# Reading a nanobody interface on a Longimonas CRM domain-containing protein

The target is a CRM domain-containing protein from Longimonas, or possibly one domain of it: MADTPSLTSKQRAFLRGASHDLDPVVRIGDSGLTDAVVAAVEEAFNTRELLKVKTLGASPNEVHALSDDLLARLDADESPVHVVQVIGSIMILYRPFPEEPELELP

The starting binder is a nanobody (VHH): EVQLVESGGGLVQAGDSLRLSCTASGRTLSTDRVAWFRQAPGKEREFVSVIKAYSGRTDYADSVRGRFSISADSAKNTVYLQMNSLKPEDTAVYYCAVVPVGVRSNKFLPSGYDHWGQGTQVTVSS

This is the structural model for those sequences.
């Protein structure tokens, strides 16, 4: 994981706006960040670049820790995973498709 | 709740023009992939045109290329289909459909889209 280019402020704003109407695709419950949860997030990234993960019952500190842990476990070999935003119980994640990104960032 | 409302259909004569509108509530179309499909009686829904409004990228079915033009007005949260040189073969119910930004799916197939309008009838008489 040597170089993960940061998103610019303009790119982050675009991704936040684009995510506004999305429903969470994965929920993290009482069992936390299980192998099944990680696998579900990976499967969701197979068809989309931008997604929400909802945590259930997590404190703000727990949501931030979960986002760090999740990024560490997700496949970033061909494309970096970005946390666009953590807001309340929601993480907004972005992983561009490696050769032909679907989202055209500003 | 997401709702897509098509309008602008009607009865016209061959050679006429018509402009369809697709207006959304409950979502912002400007970063969606938005498409028009049409369905003639007894046939499957077929792809007509698609736009990603943010990038300006468009595509068209071969049968309408050069005659139809898709565009977007983000201020009105509306996508248009300008249909020129209409033929009786263009008679169909026209539907708009959307899929969220960042989703990779087949843009030419109905299964590639998550939300659909109710449709607007276009009838072209000879």
């Amino acid at each position: 994981m040597a170089d993960t280019p940061s998103l610019t402020s303009k790119q982050r704003a675009f991704l936040r706006g684009a995510s506004h109407d999305l429903d969470p695709v994965v929920r993290i419950g009482d069992s936390g960040l299980t192998d099944a949860v990680v696998a579900a997030v990976e499967e969701a990234f197979n068809t989309r670049e931008l997604l929400k993960v909802k945590t259930l019952g997590a404190s703000p500190n727990e949501v931030h820790a979960l986002s760090d842990d999740l990024l560490a476990r997700l496949d970033a070999d061909e494309s970096p995973v970005h946390v666009v935003q953590v807001i309340g119980s929601i993480m907004i994640l972005y992983r561009p498709f490696p050769e032909e990104p679907e989202l055209e960032l500003p | 709740e997401v709702q897509l409302v098509e309008s602008g259909g009607g009865l016209v004569q061959a050679g006429d023009s018509l402009r369809l509108s697709c207006t959304a509530s409950g979502r912002t179309l400007s970063t969606d992939r938005v498409a028009w499909f049409r369905q003639a009686p007894g046939k499957e829904r077929e792809f007509v045109s698609v736009i990603k409004a943010y990038s300006g990228r468009t595509d068209y079915a071969d049968s309408v290329r050069g005659r139809f033009s898709i565009s977007a007005d983000s201020a009105k949260n509306t996508v248009y289909l300008q249909m020129n040189s209409l033929k009786p073969e263009d008679t169909a119910v026209y539907y708009c459909a959307v899929v969220p930004v960042g989703v990779r799916s087949n843009k030419f197939l109905p299964s590639g889209y998550d939300h659909w309008g109710q449709g607007t009838q276009v009838t072209v008489s000879s």

The site includes target residues in helices (F14, G17, A18, N46, T47) and in loops (D21, L22, R48, E49, F97, E102, L103, E104). At the start, the nanobody's CDR1 lies by D21, CDR2 faces F14, E102 and E104, and CDR3 runs along T47 to E49. Numbering is sequential along each chain and follows no antibody scheme.

All structures and binding effects described here are computational predictions, with no measurement behind them. Each variant is built on and compared with the parent sequence, meaning the best design up to that point.

## CDR2 around target F14 and E104

Y54G removes a CDR2 side chain that rests against target F14 and E104. The mutation is predicted to destabilize the complex, and the parent sequence keeps Y54. The variant cannot be placed reliably on the target, so there are no new contacts to read. Losing the ring's packing surface is a plausible cause, and glycine may also loosen the loop.

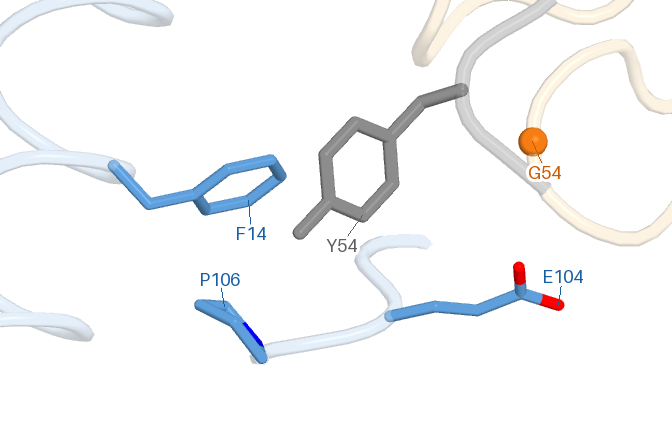
Y54G beside target F14, E104 and P106, with the old side chain in gray, the new residue in orange and target residues in blue. Throughout, dashed lines are the polar contacts of just the one model drawn; some don't hold up in repeat predictions, and the text doesn't count them.

R57S changes a CDR2 arginine that lies against target E104 and forms a salt bridge with it. This is predicted to stabilize the complex, so S57 enters the parent sequence. The serine hydrogen-bonds to E104, which also gains a salt bridge from binder K52 and packing from binder S55. Binder R104, meanwhile, loses its salt bridge to target E102. The shorter side chain may let neighboring CDR2 residues gather around E104, with the lysine taking over the charge pairing.

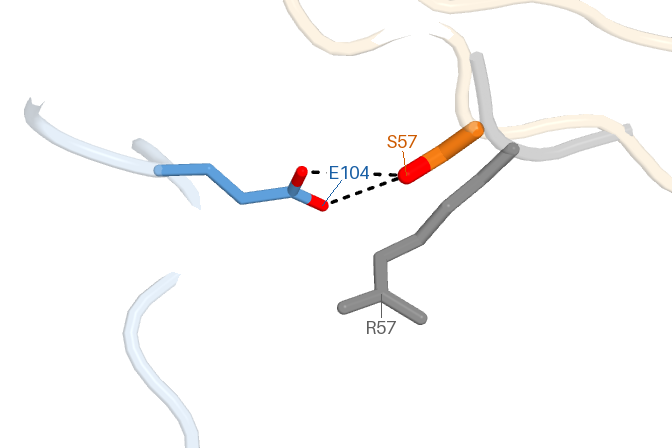
R57S in CDR2, shown with target E104.

## CDR1 and CDR3 along the helices and adjoining loops

In CDR1, R27 leans on target D21, and R27Y swaps it for an aromatic residue. The swap is predicted to destabilize the complex and is dropped. Tyrosine still touches D21, and binder V101 picks up contact with target A18, so the contacts alone do not explain the result. A positive charge near the aspartate may help even without a salt bridge.

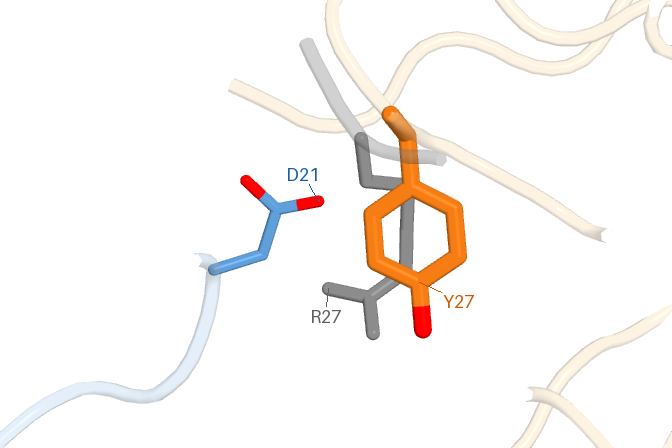
R27Y in CDR1, shown with target D21.

G102I+R104H alters two CDR3 residues. Binder G102 makes a backbone-to-backbone hydrogen bond with target E49. Binder R104 makes another with target T47, lies against F97 and hydrogen-bonds to the backbone of E100. Together the mutations are predicted to destabilize the complex strongly, and neither is kept. No dependable binding geometry emerges. Isoleucine could crowd the paired backbones and histidine lacks arginine's reach, but this variant cannot separate the two effects.

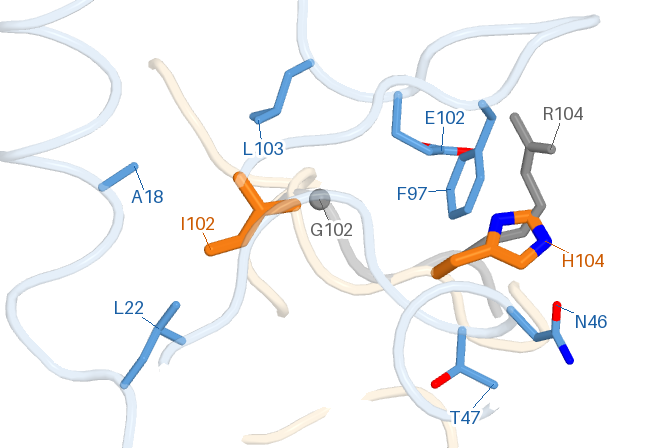
G102I+R104H among target A18, L22, N46, T47, F97, E102 and L103.

T31Y enlarges a CDR1 residue that touches target A18. The variant is predicted to stabilize the complex and becomes the parent sequence. Y31 spreads across target F14, G17 and A18, and binder V101 gains contact with A18. Glycine and alanine leave a shallow surface on a helix, which probably suits a flat ring that can also reach the phenylalanine one turn away.

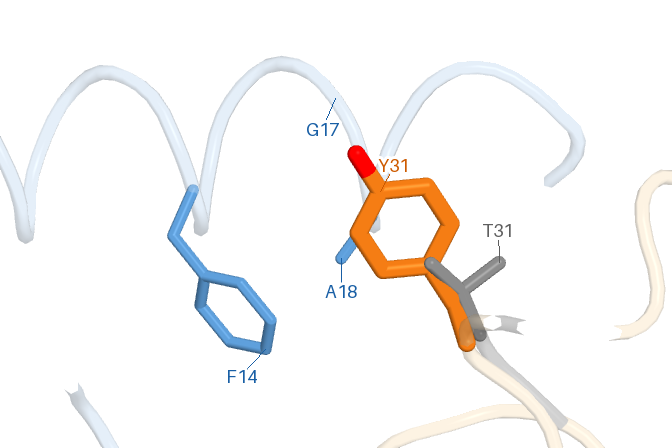
T31Y facing target F14, G17 and A18.

G102L adds a side chain to the CDR3 glycine whose backbone pairs with target E49. A large destabilization is predicted, so the glycine stays. The model gives no trustworthy placement for this nanobody. Because binder R104 is unchanged, a substitution at 102 is evidently enough to do the damage. There may be no room for a side chain, or the loop may need backbone angles that favor glycine.

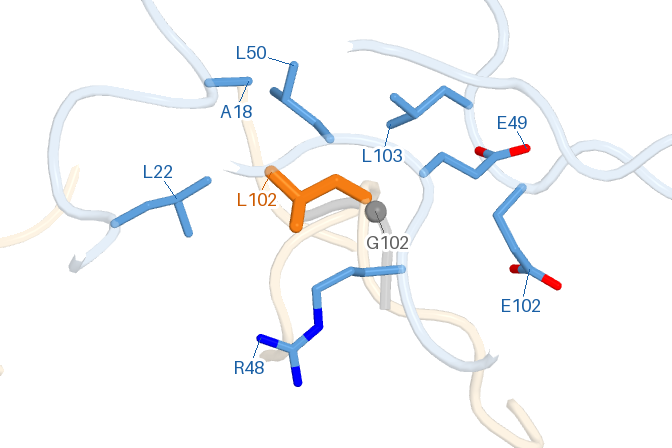
G102L among target A18, L22, R48, E49, L50, E102 and L103.

Next door, V103I adds one carbon to a binder valine that only grazes target T47, R48 and E102. Predicted stability is essentially unchanged, and the parent sequence keeps valine. Isoleucine does settle against R48, but that extra contact appears to be worth little.

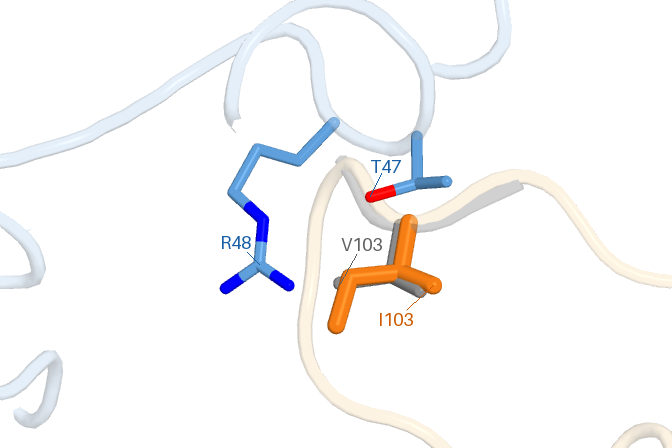
V103I in CDR3, shown with target T47 and R48.

Y31L puts a branched aliphatic group in place of the CDR1 ring covering target F14, G17 and A18. It is predicted to destabilize the complex severely and is not adopted. Leucine reaches only A18. Hydrophobicity alone seems insufficient here, perhaps because a branched side chain cannot lie along the helix as a ring can.

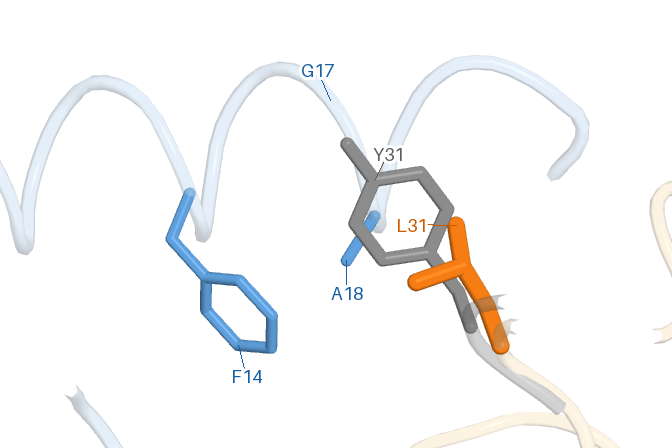
Y31L facing target F14, G17 and A18.

V101P+V103I changes two CDR3 valines. In the parent sequence, V101 contacts target A18, L22 and L103, while V103 brushes T47, R48 and E102. The pair is predicted to stabilize the complex, and both mutations are carried forward. P101 retains only the A18 contact, I103 rests on R48, and binder R104 loses its hydrogen bond to the target E100 backbone. Since V103I alone is neutral, proline is the likely source of the gain, though the two could cooperate. Its contacts do not account for the benefit, but its constrained backbone may hold CDR3 in a shape suited to the site.

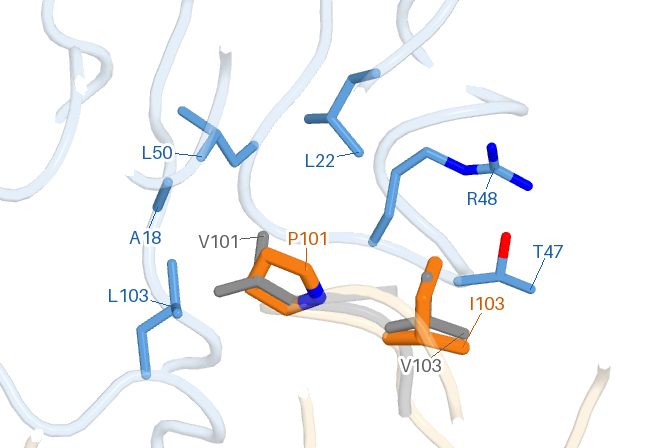
V101P+V103I among target A18, L22, T47, R48, L50 and L103.

## The F14 patch and its acidic neighbors

Y31H offers target F14, G17 and A18 a smaller, more polar ring than the tyrosine now covering them. The prediction is a less stable complex, so Y31 remains. Histidine touches the same three residues, which leaves the difference unexplained by contact partners. It may bury less surface or cost more to remove from water.

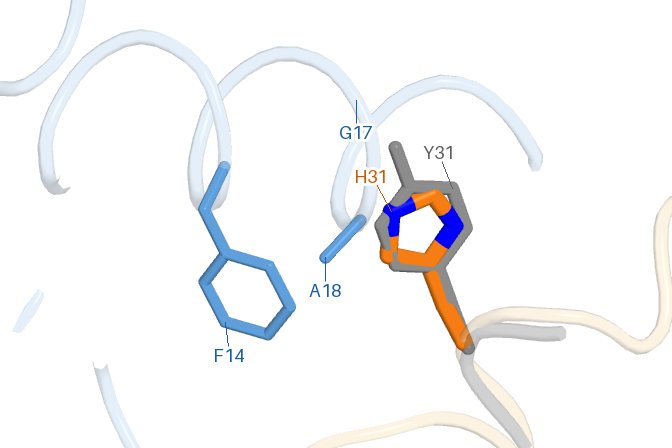
Y31H facing target F14, G17 and A18.

K52R+Y54F makes two changes in CDR2. Binder K52 forms salt bridges with target E102 and E104 and a hydrogen bond to the E102 backbone. Binder Y54 sits against target F14 and E104 and, in this parent sequence, hydrogen-bonds to the E104 backbone. The combination is predicted to destabilize the complex and is set aside. R52 keeps only the E102 salt bridge and F54 only the F14 contact, while binder R104 regains its bond to the target E100 backbone. Both mutated residues let go of target E104, a likely cause, although this variant does not show how much each contributes.

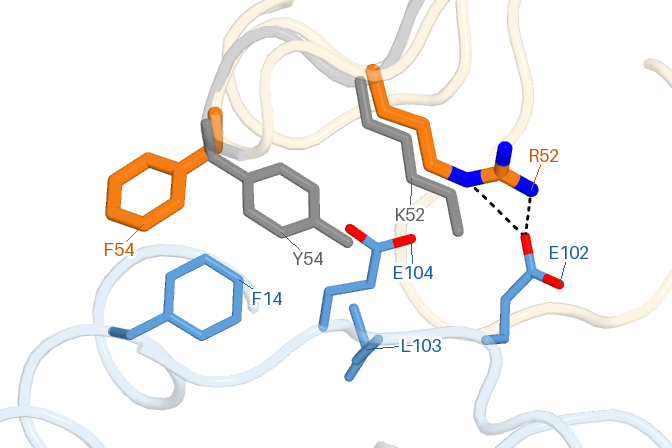
K52R+Y54F beside target F14, E102, L103 and E104.

## CDR3 beside target T47 to E49

I103T places a smaller, polar side chain where the binder's isoleucine meets target R48. The complex is predicted to be about as stable as before, and I103 stays. Threonine makes only glancing contact with target T47, F97 and E102. As with V103I, packing against R48 seems to matter little, although all the residues tried here are beta-branched.

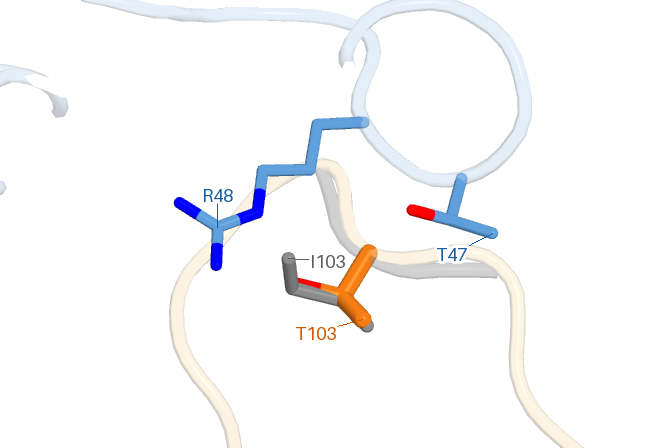
I103T in CDR3, shown with target T47 and R48.

G102P substitutes proline for the binder glycine that hydrogen-bonds to the backbone of target E49. This is predicted to destabilize the complex greatly, and the parent sequence is unchanged. The modelled arrangement is too uncertain to interpret. Proline has no backbone NH to donate, but leucine has one and also fares badly. Limited space or a need for glycine's backbone freedom would explain both.

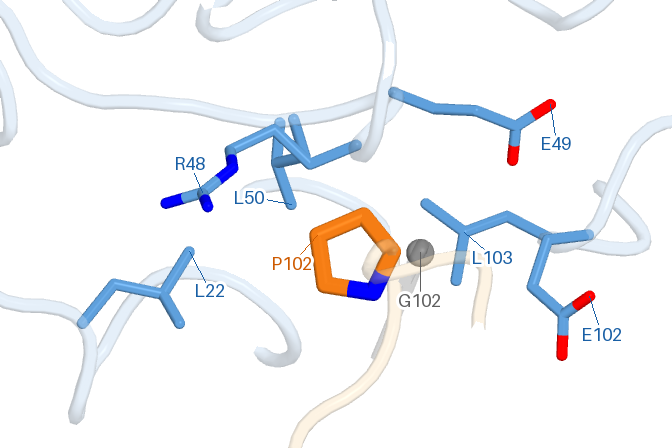
G102P among target L22, R48, E49, L50, E102 and L103.

## Three binder loops at the F14 to A18 helix

Y31Q replaces the CDR1 ring over target F14, G17 and A18 with a flexible amide. Strong destabilization is predicted, and the mutation is discarded. Glutamine touches G17 and A18 but misses F14. Elsewhere, binder S55 loses its packing against target E104, and binder R104 regains the bond to the target E100 backbone. A mobile polar group is probably a poor cover for this nonpolar patch.

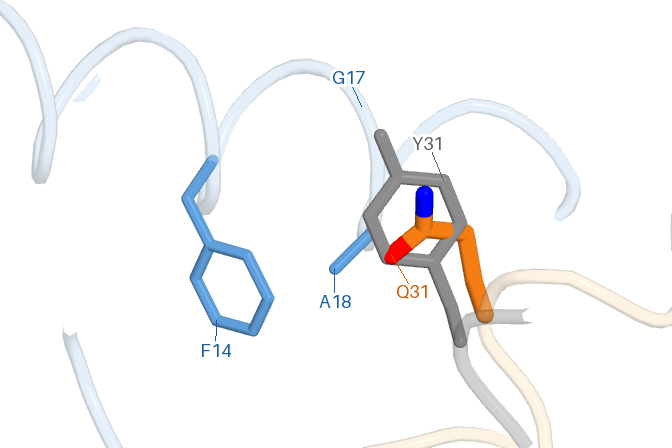
Y31Q facing target F14, G17 and A18.

In CDR3, P101S exchanges the proline resting on target A18 for serine. The change is predicted to destabilize the complex, so proline is retained. Serine only skims target L103, binder I103 loses its contact with target R48, and binder P100 gains one with target L22. These shifts on either side suggest that the loop resettles, consistent with proline supplying both shape and nonpolar contact.

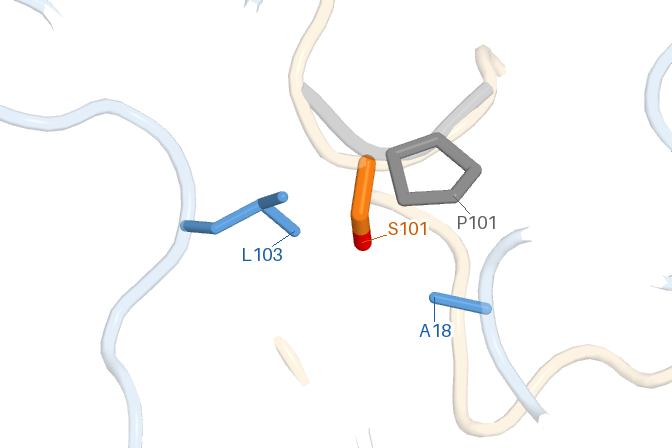
P101S in CDR3, shown with target A18 and L103.

Y31T trades the tyrosine spanning target F14, G17 and A18 for the starting threonine. The reversion is predicted to destabilize the complex and is not kept. Threonine touches only A18, and binder R27 loses contact with target D21. Reduced coverage of the helix is the likely cost, though the contacts do not explain why threonine is penalized less than leucine or glutamine.

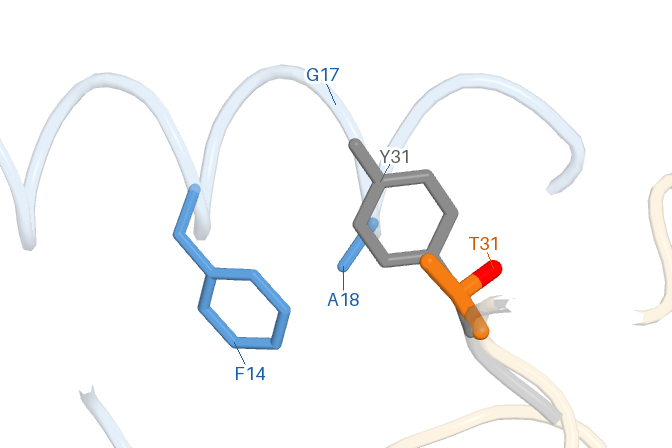
Y31T facing target F14, G17 and A18.

Y54F removes the hydroxyl from the CDR2 tyrosine that lies against target F14 and E104 and hydrogen-bonds to the E104 backbone. On its own, this mutation is predicted to destabilize the complex sharply, and Y54 stays. Phenylalanine keeps F14 but loses both interactions with E104, suggesting that the hydroxyl anchors CDR2 to that loop. The penalty exceeds that of K52R+Y54F, so R52 may partly compensate, by a means the contacts leave unclear. Y54G also costs less, but it is made in an earlier parent sequence that lacks this hydrogen bond.

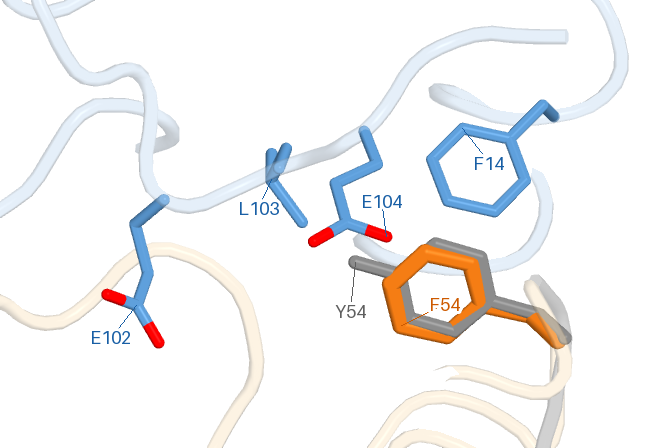
Y54F beside target F14, E102, L103 and E104.

## The whole interface

The best design carries T31Y+R57S+V101P+V103I. Its interface is modelled with confidence, and it is predicted to form a much more stable complex than the starting nanobody.

Its sequence is: EVQLVESGGGLVQAGDSLRLSCTASGRTLSYDRVAWFRQAPGKEREFVSVIKAYSGSTDYADSVRGRFSISADSAKNTVYLQMNSLKPEDTAVYYCAVVPPGIRSNKFLPSGYDHWGQGTQVTVSS

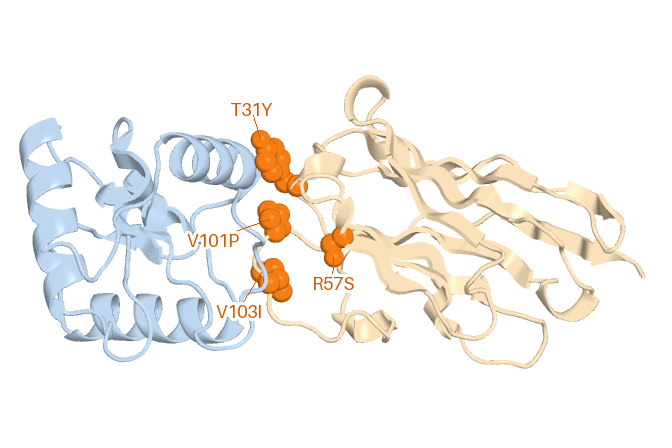
The final complex, with the target in pale blue, the binder in pale orange and side chains that differ from the start as orange spheres.

On the target's F14, G17 and A18 patch, the predictions favor a broad aromatic ring at binder position 31. Tyrosine does better than histidine or threonine, and far better than leucine or glutamine. Nearby, arginine is preferred to tyrosine at binder position 27, beside target D21, which also hydrogen-bonds to the backbone of binder T28.

Around target E102 and E104, the favored design combines positive charge with well-placed hydrogen bonds. It keeps Y54 with its hydroxyl and uses a small serine in place of arginine at 57. Binder R33 and K52 supply salt bridges and S55 adds a hydrogen bond, though none of those three is tested alone.

In CDR3, the predictions favor proline at 101 against target A18 and glycine at 102 for backbone pairing with target E49. Binder R104 continues that pairing at target T47 and rests on F97, but its separate contribution is untested. Binder position 103 accepts valine, isoleucine or threonine about equally. The changes the predictions most disfavor are replacing G102, putting leucine or glutamine at 31, and removing the hydroxyl of Y54.